Researcher: The binder covers a patch of strands and neighbouring loops on the bacterial transcription elongation factor GreAB, where hydrophobic side chains lie among charged and polar ones.

The target sequence is MSRAFIKNDVSNDSVLVPRRAPLPPGIPNYVTPRGISLLRSELADLEAERAQFYLNTEMDAAERDYQLVSLSQRNKELIGRIESAKVIEVKTQRPDRVSFGVTVTVRTISGANPKTERRLTIVGVDEANPSEGLVSFLSPIAKALIGNSVGDFISLHTVRGEELLEIIDISTEETET

The starting 78-residue minibinder is MSLIERLYKALSEGSEEGSKEAEEVMKEIQENKATSKELEKLKKLATAAEQFPSSPGEQVAFMRDIGKKLREAIKERQ

In silico complex, binder last:
């Protein structure tokens, strides 16, 4: 690919650094115990990757320097995220209300797929993975759920239309034997 | 089929068939056929349906109408 006109304002973003989504101002960086462990593991992996680039003598020196700048920026962001983390550990297996770190089972009463049940765990922004049922505490569904109890109903506006959900269970992540 | 489950079905179907079933459920509520436990859940459902988001559409209008009627049926129990 040609680098002609590389002076556009985003050219240094080609160093391939995916930026972490910033937290909104004034919002605490809540993390689960798993979430902080994952962040620390990611930092260790990043530092190992940087070490490999330092040792790589087969790579063009300018390209290696660009990669090291990218990794350094990611390292700074990750350290900042870890340092700002507020670890929340839920102390009870059967919470009375939905809060950060709990697992909620909801049933769709009205909407696209009535009667379906979903398990959702409310987590920090860095641990969120909707395909695994891990929803950010800042997401619309998490905001609608927080503060409610089993038997409560919530409504949610989605791209597929309006949904009415019933909370049928609130628990913490079950441990293995 | 419980009263709440019949109402769930009514809410998922919408329109004329849903309205018909919901009216039958509300009549049974007015006739004091709901248990105390059912009544607590029905009150919560009425609140949620009345406050359903205000985007335009027949489904939203139906949900809110059902919520208001459910609230009224609960108040008018003998």
């Amino acid at each position: 690919m040609s680098r002609a006109f590389i002076k556009n304002d985003v050219s240094n973003d080609s160093v391939l650094v995916p930026r972490r989504a910033p937290l909104p101002p004034g919002i605490p960086n809540y993390v689960t115990p798993r979430g902080i462990s994952l962040l620390r593991s990611e930092l260790a992996d990043l530092e190992a990757e940087r070490a490999q680039f330092y040792l790589n003598t087969e790579m063009d020196a300018a390209e290696r320097d660009y990669q090291l700048v990218s990794l350094s920026q990611r390292n700074k962001e990750l350290i900042g995220r870890i340092e700002s983390a507020k670890v929340i550990e839920v102390k009870t297996q059967r919470p009375d209300r939905v809060s950060f770190g709990v697992t909620v089972t909801v049933r769709t009463i009205s909407g696209a797929n009535p009667k379906t049940e979903r398990r959702l765990t409310i987590v920090g922004v860095d641990e969120a993975n909707p395909s695994e049922g891990l929803v950010s505490f800042l997401s619309p569904i998490a905001k609608a759920l927080i503060g409610n109890s089993v038997g409560d109903f919530i409504s949610l506006h989605t791209v597929r239309g309006e949904e009415l959900l019933e909370i049928i269970d609130i628990s913490t992540e079950e441990t293995e034997t | 089929m419980s009263l709440i489950e019949r109402l769930y079905k009514a809410l998922s179907e919408g329109s004329e068939e849903g309205s018909k079933e919901a009216e039958e459920v509300m009549k049974e509520i007015q006739e004091n056929k709901a248990t105390s436990k059912e009544l607590e859940k029905l009150k919560k459902l009425a609140t949620a349906a009345e406050q359903f988001p205000s985007s335009p559409g027949e489904q939203v209008a139906f949900m809110r109408d059902i919520g208001k009627k459910l609230r009224e049926a609960i108040k008018e129990r003998q």

Modeller: Every structure and effect I describe is a model's prediction, untested by experiment. Each candidate is compared with the parent sequence, the best design so far.

Researcher: Take binder changes L11Q, F52R and S55P together. Helix 1 residue L11 grazes target I109 and S110. In the loop, F52 lies against target E162, E163 and L164, and S55 hydrogen-bonds to E162. Is predicted binding increased, decreased or unchanged?

Modeller: Greatly decreased, with no reliable placement on the target. Two hydrophobic side chains and a hydroxyl disappear at once, so no single change can be blamed.

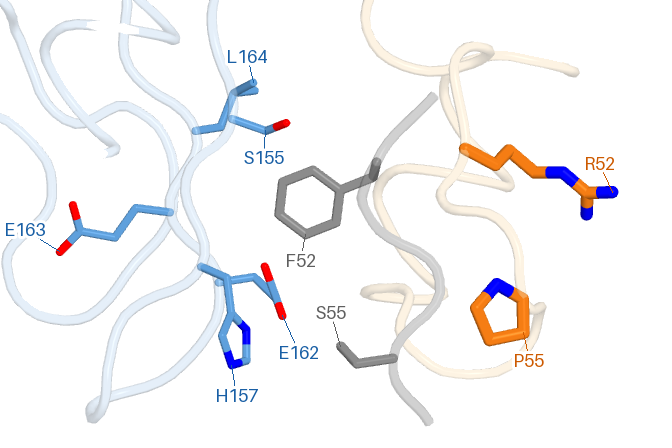
F52R and S55P overlaid on the parent's pose near target S155, H157 and E162 to L164, with old side chains gray, new ones orange and target residues blue. The close-ups each come from a single predicted structure, whose polar contacts are dashed; the description keeps to bonds found in a majority of the models.

Researcher: The binder's loop residue P53 rests on target S155 and E162. Would P53V be expected to bind less well than the parent sequence?

Modeller: Yes, far less well, and its position becomes uncertain. Valine is similar in size, but proline's ring restricts the backbone and may hold the loop in shape.

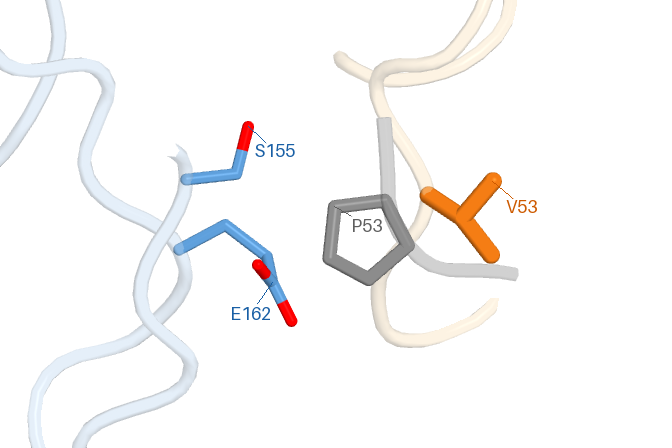
P53V beside target S155 and E162.

Researcher: Y8, in binder helix 1, contacts target I109, F153 and E166, hydrogen-bonding to the last. Where does Y8L land in the predictions?

Modeller: On par with the parent sequence, which stays. Leucine keeps I109 and F153 but loses E166, while binder S12 trades target P114 for K115. Hydrophobic contact seems to matter more here than the hydrogen bond.

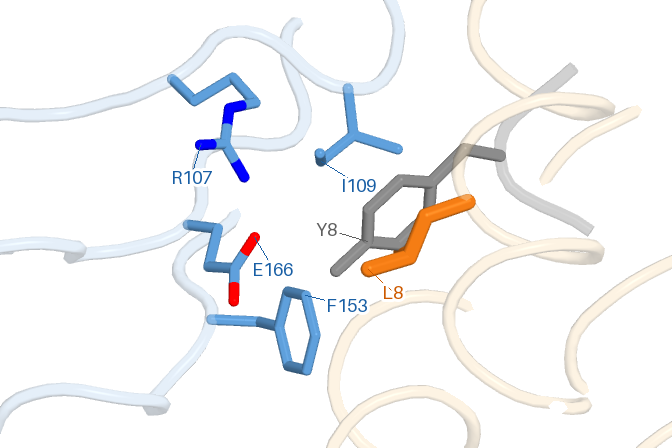
Y8L among target R107, I109, F153 and E166.

Researcher: L45, in binder helix 3, sits against target F153. How do you classify the predicted effect of L45V?

Modeller: As a large decrease, with no dependable docking. Valine is shorter and branches next to the backbone, so it may fail to reach the aromatic ring and suit the helix less well.

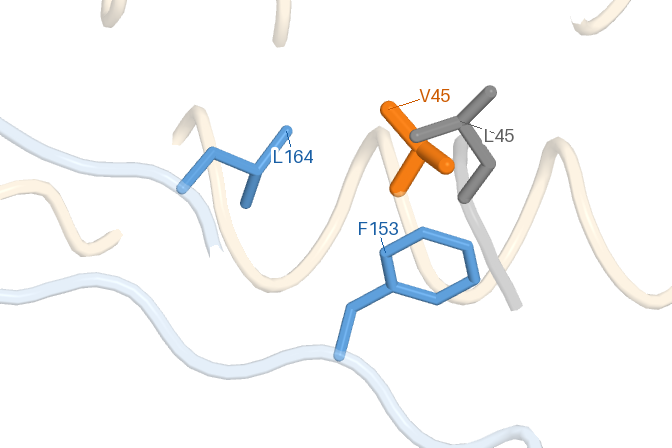
L45V near target F153 and L164.

Researcher: Consider binder Y8R, K44A and Q59L. Y8 meets target I109, F153 and E166. Helix 3 residue K44 forms a salt bridge with target D152 and leans on F153, and loop residue Q59 skims target S110 and E162. Is weaker binding predicted?

Modeller: Yes, much weaker, and no clear binding arrangement emerges. Placing a charge beside hydrophobic residues and removing a salt bridge could both hurt, but their effects cannot be separated.

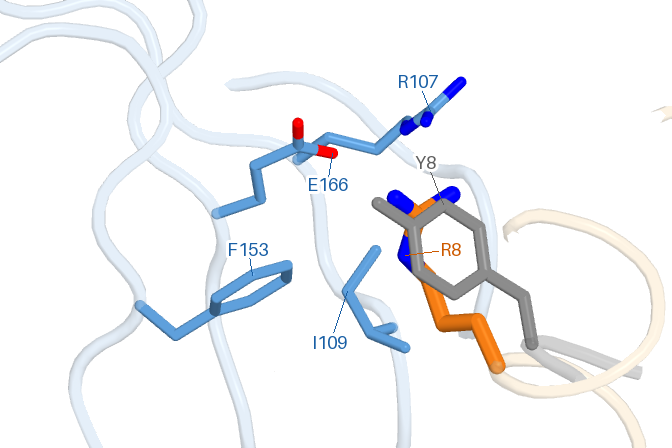
Y8R overlaid on the parent's pose near target R107, I109, F153 and E166.

Researcher: Where is Y8Q alone predicted to land, replacing the binder's ring against target I109, F153 and E166?

Modeller: Far below the parent sequence, without a trustworthy pose. Glutamine can hydrogen-bond, yet it fails where leucine is tolerated, suggesting that I109 and F153 need a nonpolar partner.

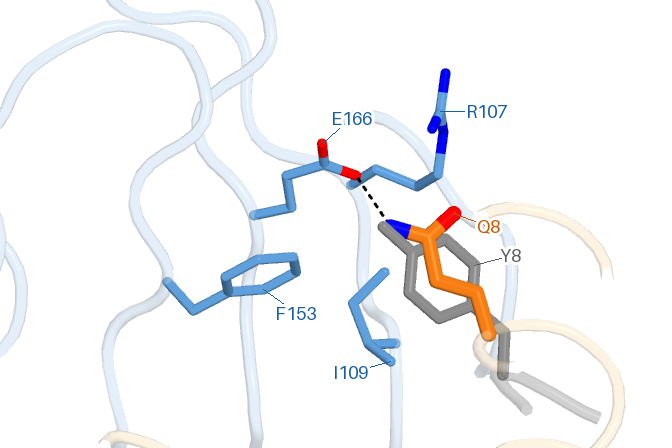
Y8Q among target R107, I109, F153 and E166.

Researcher: A48, in binder helix 3, touches target F153. What does A48V do to predicted binding?

Modeller: It increases it, and this candidate becomes the parent sequence. Valine keeps F153 and also reaches target L164. Its two extra methyl groups probably fill space between these hydrophobic side chains.

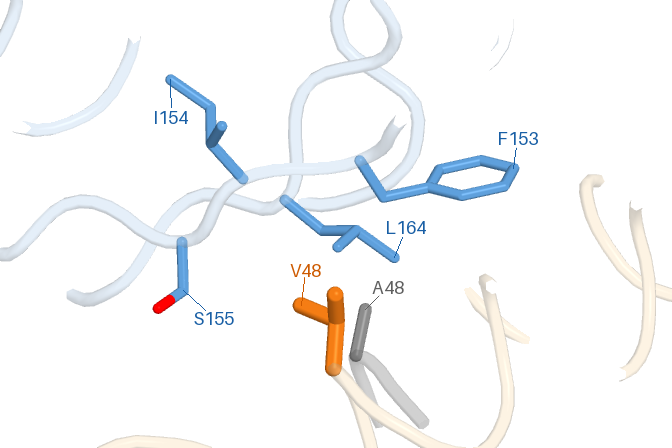
A48V beside target F153, I154, S155 and L164.

Researcher: S12, in binder helix 1, lies against target P114. Would S12A be expected to bind less well?

Modeller: No, about as well, so serine stays. Alanine still touches P114, suggesting that this contact has no need of a hydroxyl.

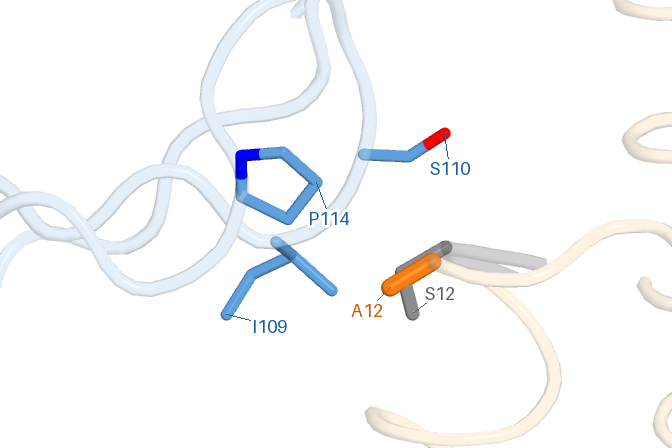
S12A near target I109, S110 and P114.

Researcher: Where do the predictions put L45D, at the binder leucine that meets target F153?

Modeller: Far below the parent sequence, with no convincing fit. Burying a carboxylate against an aromatic ring is probably costly, and aspartate is also a poor helix former.

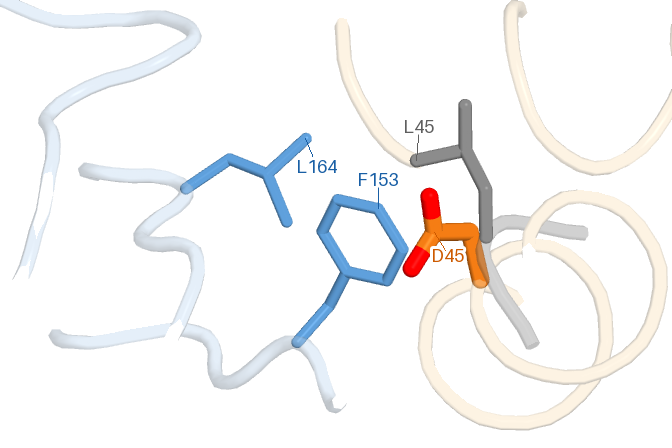
L45D overlaid on the parent's pose near target F153 and L164.

Researcher: P53R replaces the binder proline that contacts target S155 and E162. Does predicted binding rise, fall or hold?

Modeller: It falls sharply. Arginine only brushes E162 despite their opposite charges, and binder F52 loses target E163. As with valine, losing proline's rigidity may unsettle the loop.

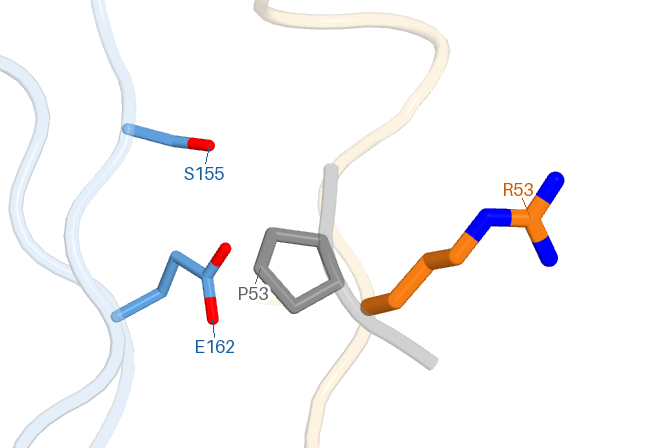
P53R beside target S155 and E162.

Researcher: L45I puts an isomer in place of the binder leucine against target F153. Is it predicted to bind less well?

Modeller: Yes, though the drop is smaller than with valine or aspartate. Isoleucine still contacts F153, and binder Q59 gains a hydrogen bond to the backbone of target E162. Those contacts don't explain the loss, but branching near the backbone may fit poorly here.

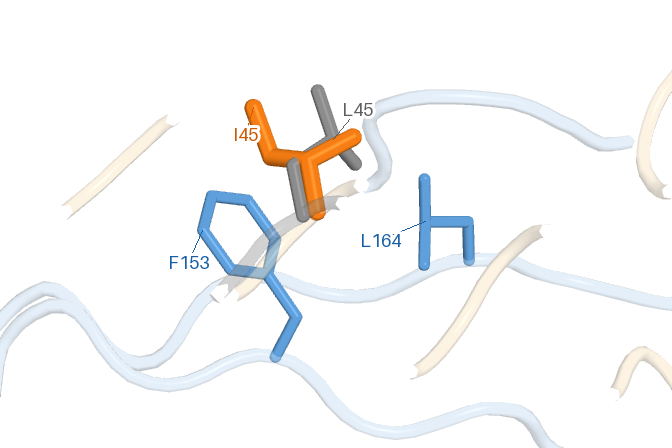
L45I near target F153 and L164.

Researcher: Take binder Y8W, S12A and Q59F. Y8 contacts target I109, F153 and E166, S12 touches P114, and in this parent sequence Q59 hydrogen-bonds to target S110. Where is the candidate predicted to land?

Modeller: Far below, and its placement is unresolved. S12A alone is neutral, so suspicion falls on the two large rings, either of which might crowd the interface.

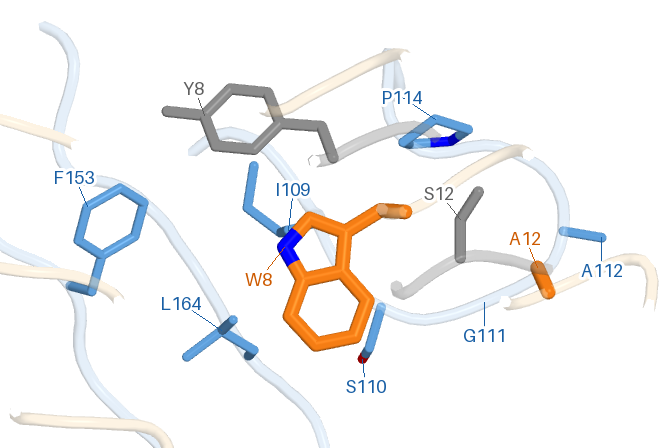
Y8W and S12A near target I109 to A112, P114, F153 and L164.

Researcher: Consider binder F52M, M63E and K75E. F52 now lies along target S155, E162, E163 and L164. In helix 4, M63 touches target L164, while K75 has no lasting target contact. How do you classify the predicted effect on binding?

Modeller: Increased, and all three changes enter the parent sequence. M52 keeps the same four partners, E63 contacts and hydrogen-bonds to target S110, and E75 still has no steady partner. Binder V48 picks up target S155 as P53 loses it. A flexible methionine and the new hydrogen bond may both help, but the credit belongs to the set.

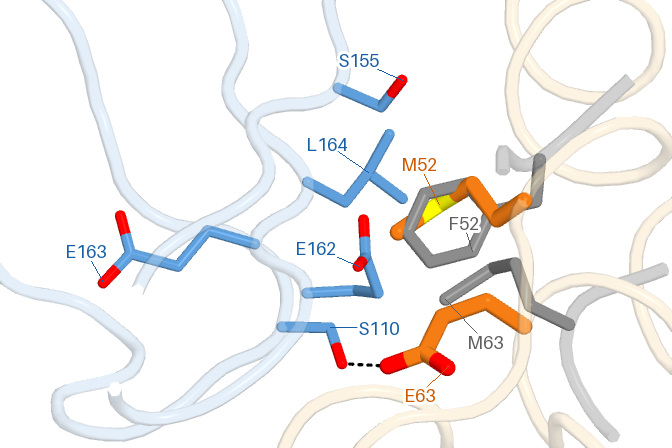
F52M and M63E beside target S110, S155, E162, E163 and L164.

Researcher: Binder E63 now hydrogen-bonds to target S110. Would E63L be expected to bind less well?

Modeller: Yes, much less well. Leucine touches S110 but cannot hydrogen-bond to it. Binder M52 loses target E162 and L164, and V48 loses S155. Binder Q59 gains a hydrogen bond to S110 and V60 reaches E162, apparently without compensating. Glutamate may keep the loop seated in this design, although methionine serves at 63 in earlier ones.

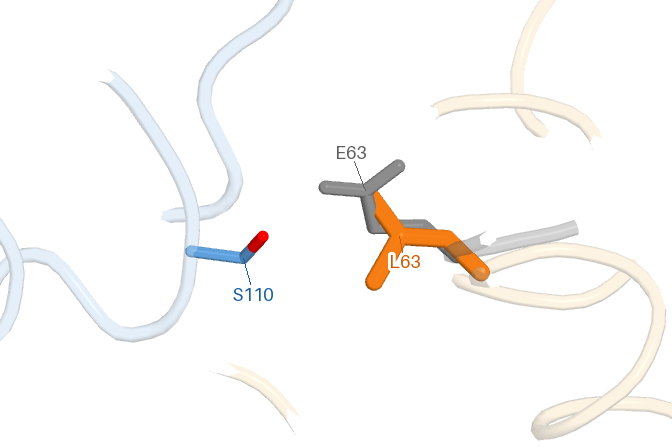
E63L beside target S110.

Researcher: Take binder Y8E, L11Q and L45P. Y8 meets target I109, F153 and E166, L11 rests on I109, and L45 on F153. Where does this candidate fall in the predictions?

Modeller: Far below the parent sequence, with no credible pose. Glutamate could repel E166, glutamine removes hydrophobic cover, and proline could break helix 3. Any of these might be responsible.

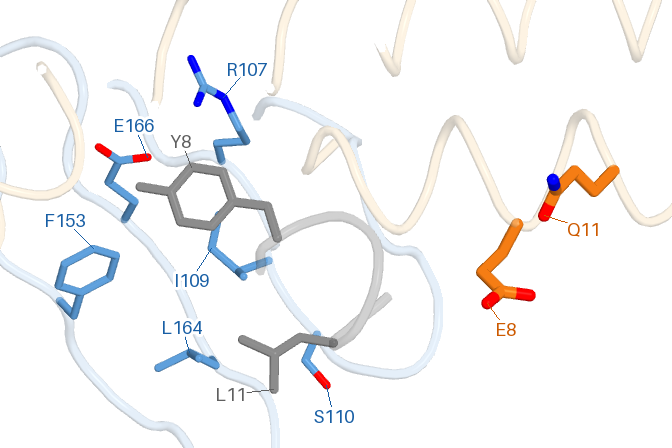
Y8E and L11Q overlaid on the parent's pose near target R107, I109, S110, F153, L164 and E166.

Researcher: Binder K44 pairs with target D152 and lies against F153. What is the predicted effect of K44I on binding?

Modeller: A large decrease, leaving the docking uncertain. Lysine offers both a hydrocarbon stem for F153 and a positive tip for D152. Isoleucine cannot form the salt bridge, a likely cost that also applies to the earlier candidate containing K44A.

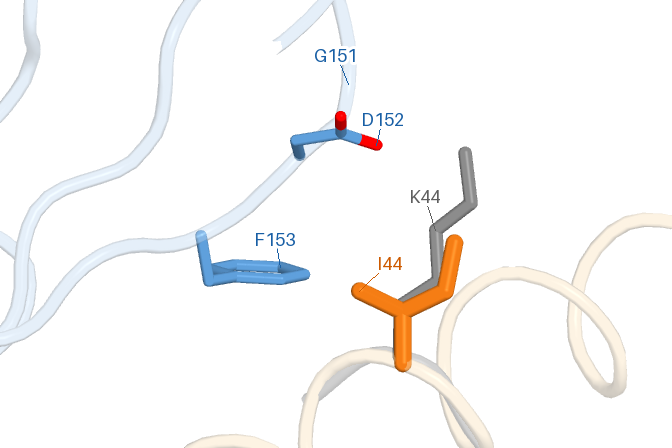
K44I near target G151, D152 and F153.

Researcher: Which design is best overall?

Modeller: The one carrying A48V, F52M, M63E and K75E. It is predicted to bind far better than the start, with a confidently modelled interface.

Its sequence is MSLIERLYKALSEGSEEGSKEAEEVMKEIQENKATSKELEKLKKLATVAEQMPSSPGEQVAFERDIGKKLREAIEERQ

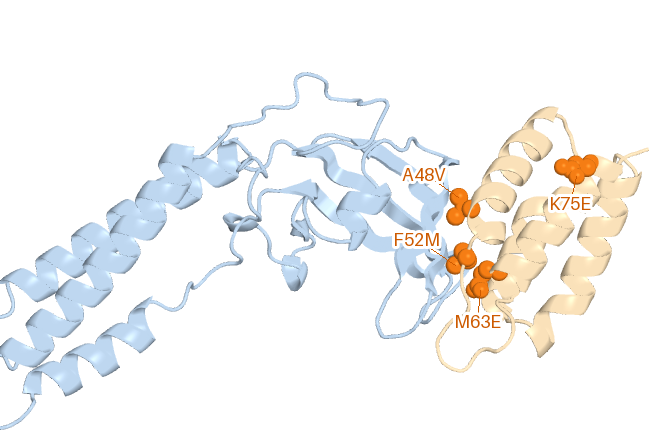
The whole final complex, with the target pale blue, the binder pale orange and side chains that differ from the start as orange spheres.

Researcher: What does this target want from a binder?

Modeller: The predictions favor closely fitted hydrophobic cover around target F153, I109 and L164. That means tyrosine or leucine at binder position 8, leucine at 45, and valine at 48, which in the final design spans target F153, I154, S155 and L164. Binder L11 adds contact with I109, and serine or alanine at 12 suits target P114.

Around that core they favor polar partners: binder K44 for target D152 and E63 for S110. Binder K41 also pairs with target E166, though no candidate varies it. In the binder's loop, they favor proline at 53 and accept phenylalanine or methionine at 52 along target E162 to L164, with S55 hydrogen-bonding to the E162 backbone.

They argue against a polar residue like glutamine at 8, a charge or branching near the backbone at 45, replacing the proline at 53, and swapping K44 or E63 for a purely hydrophobic side chain.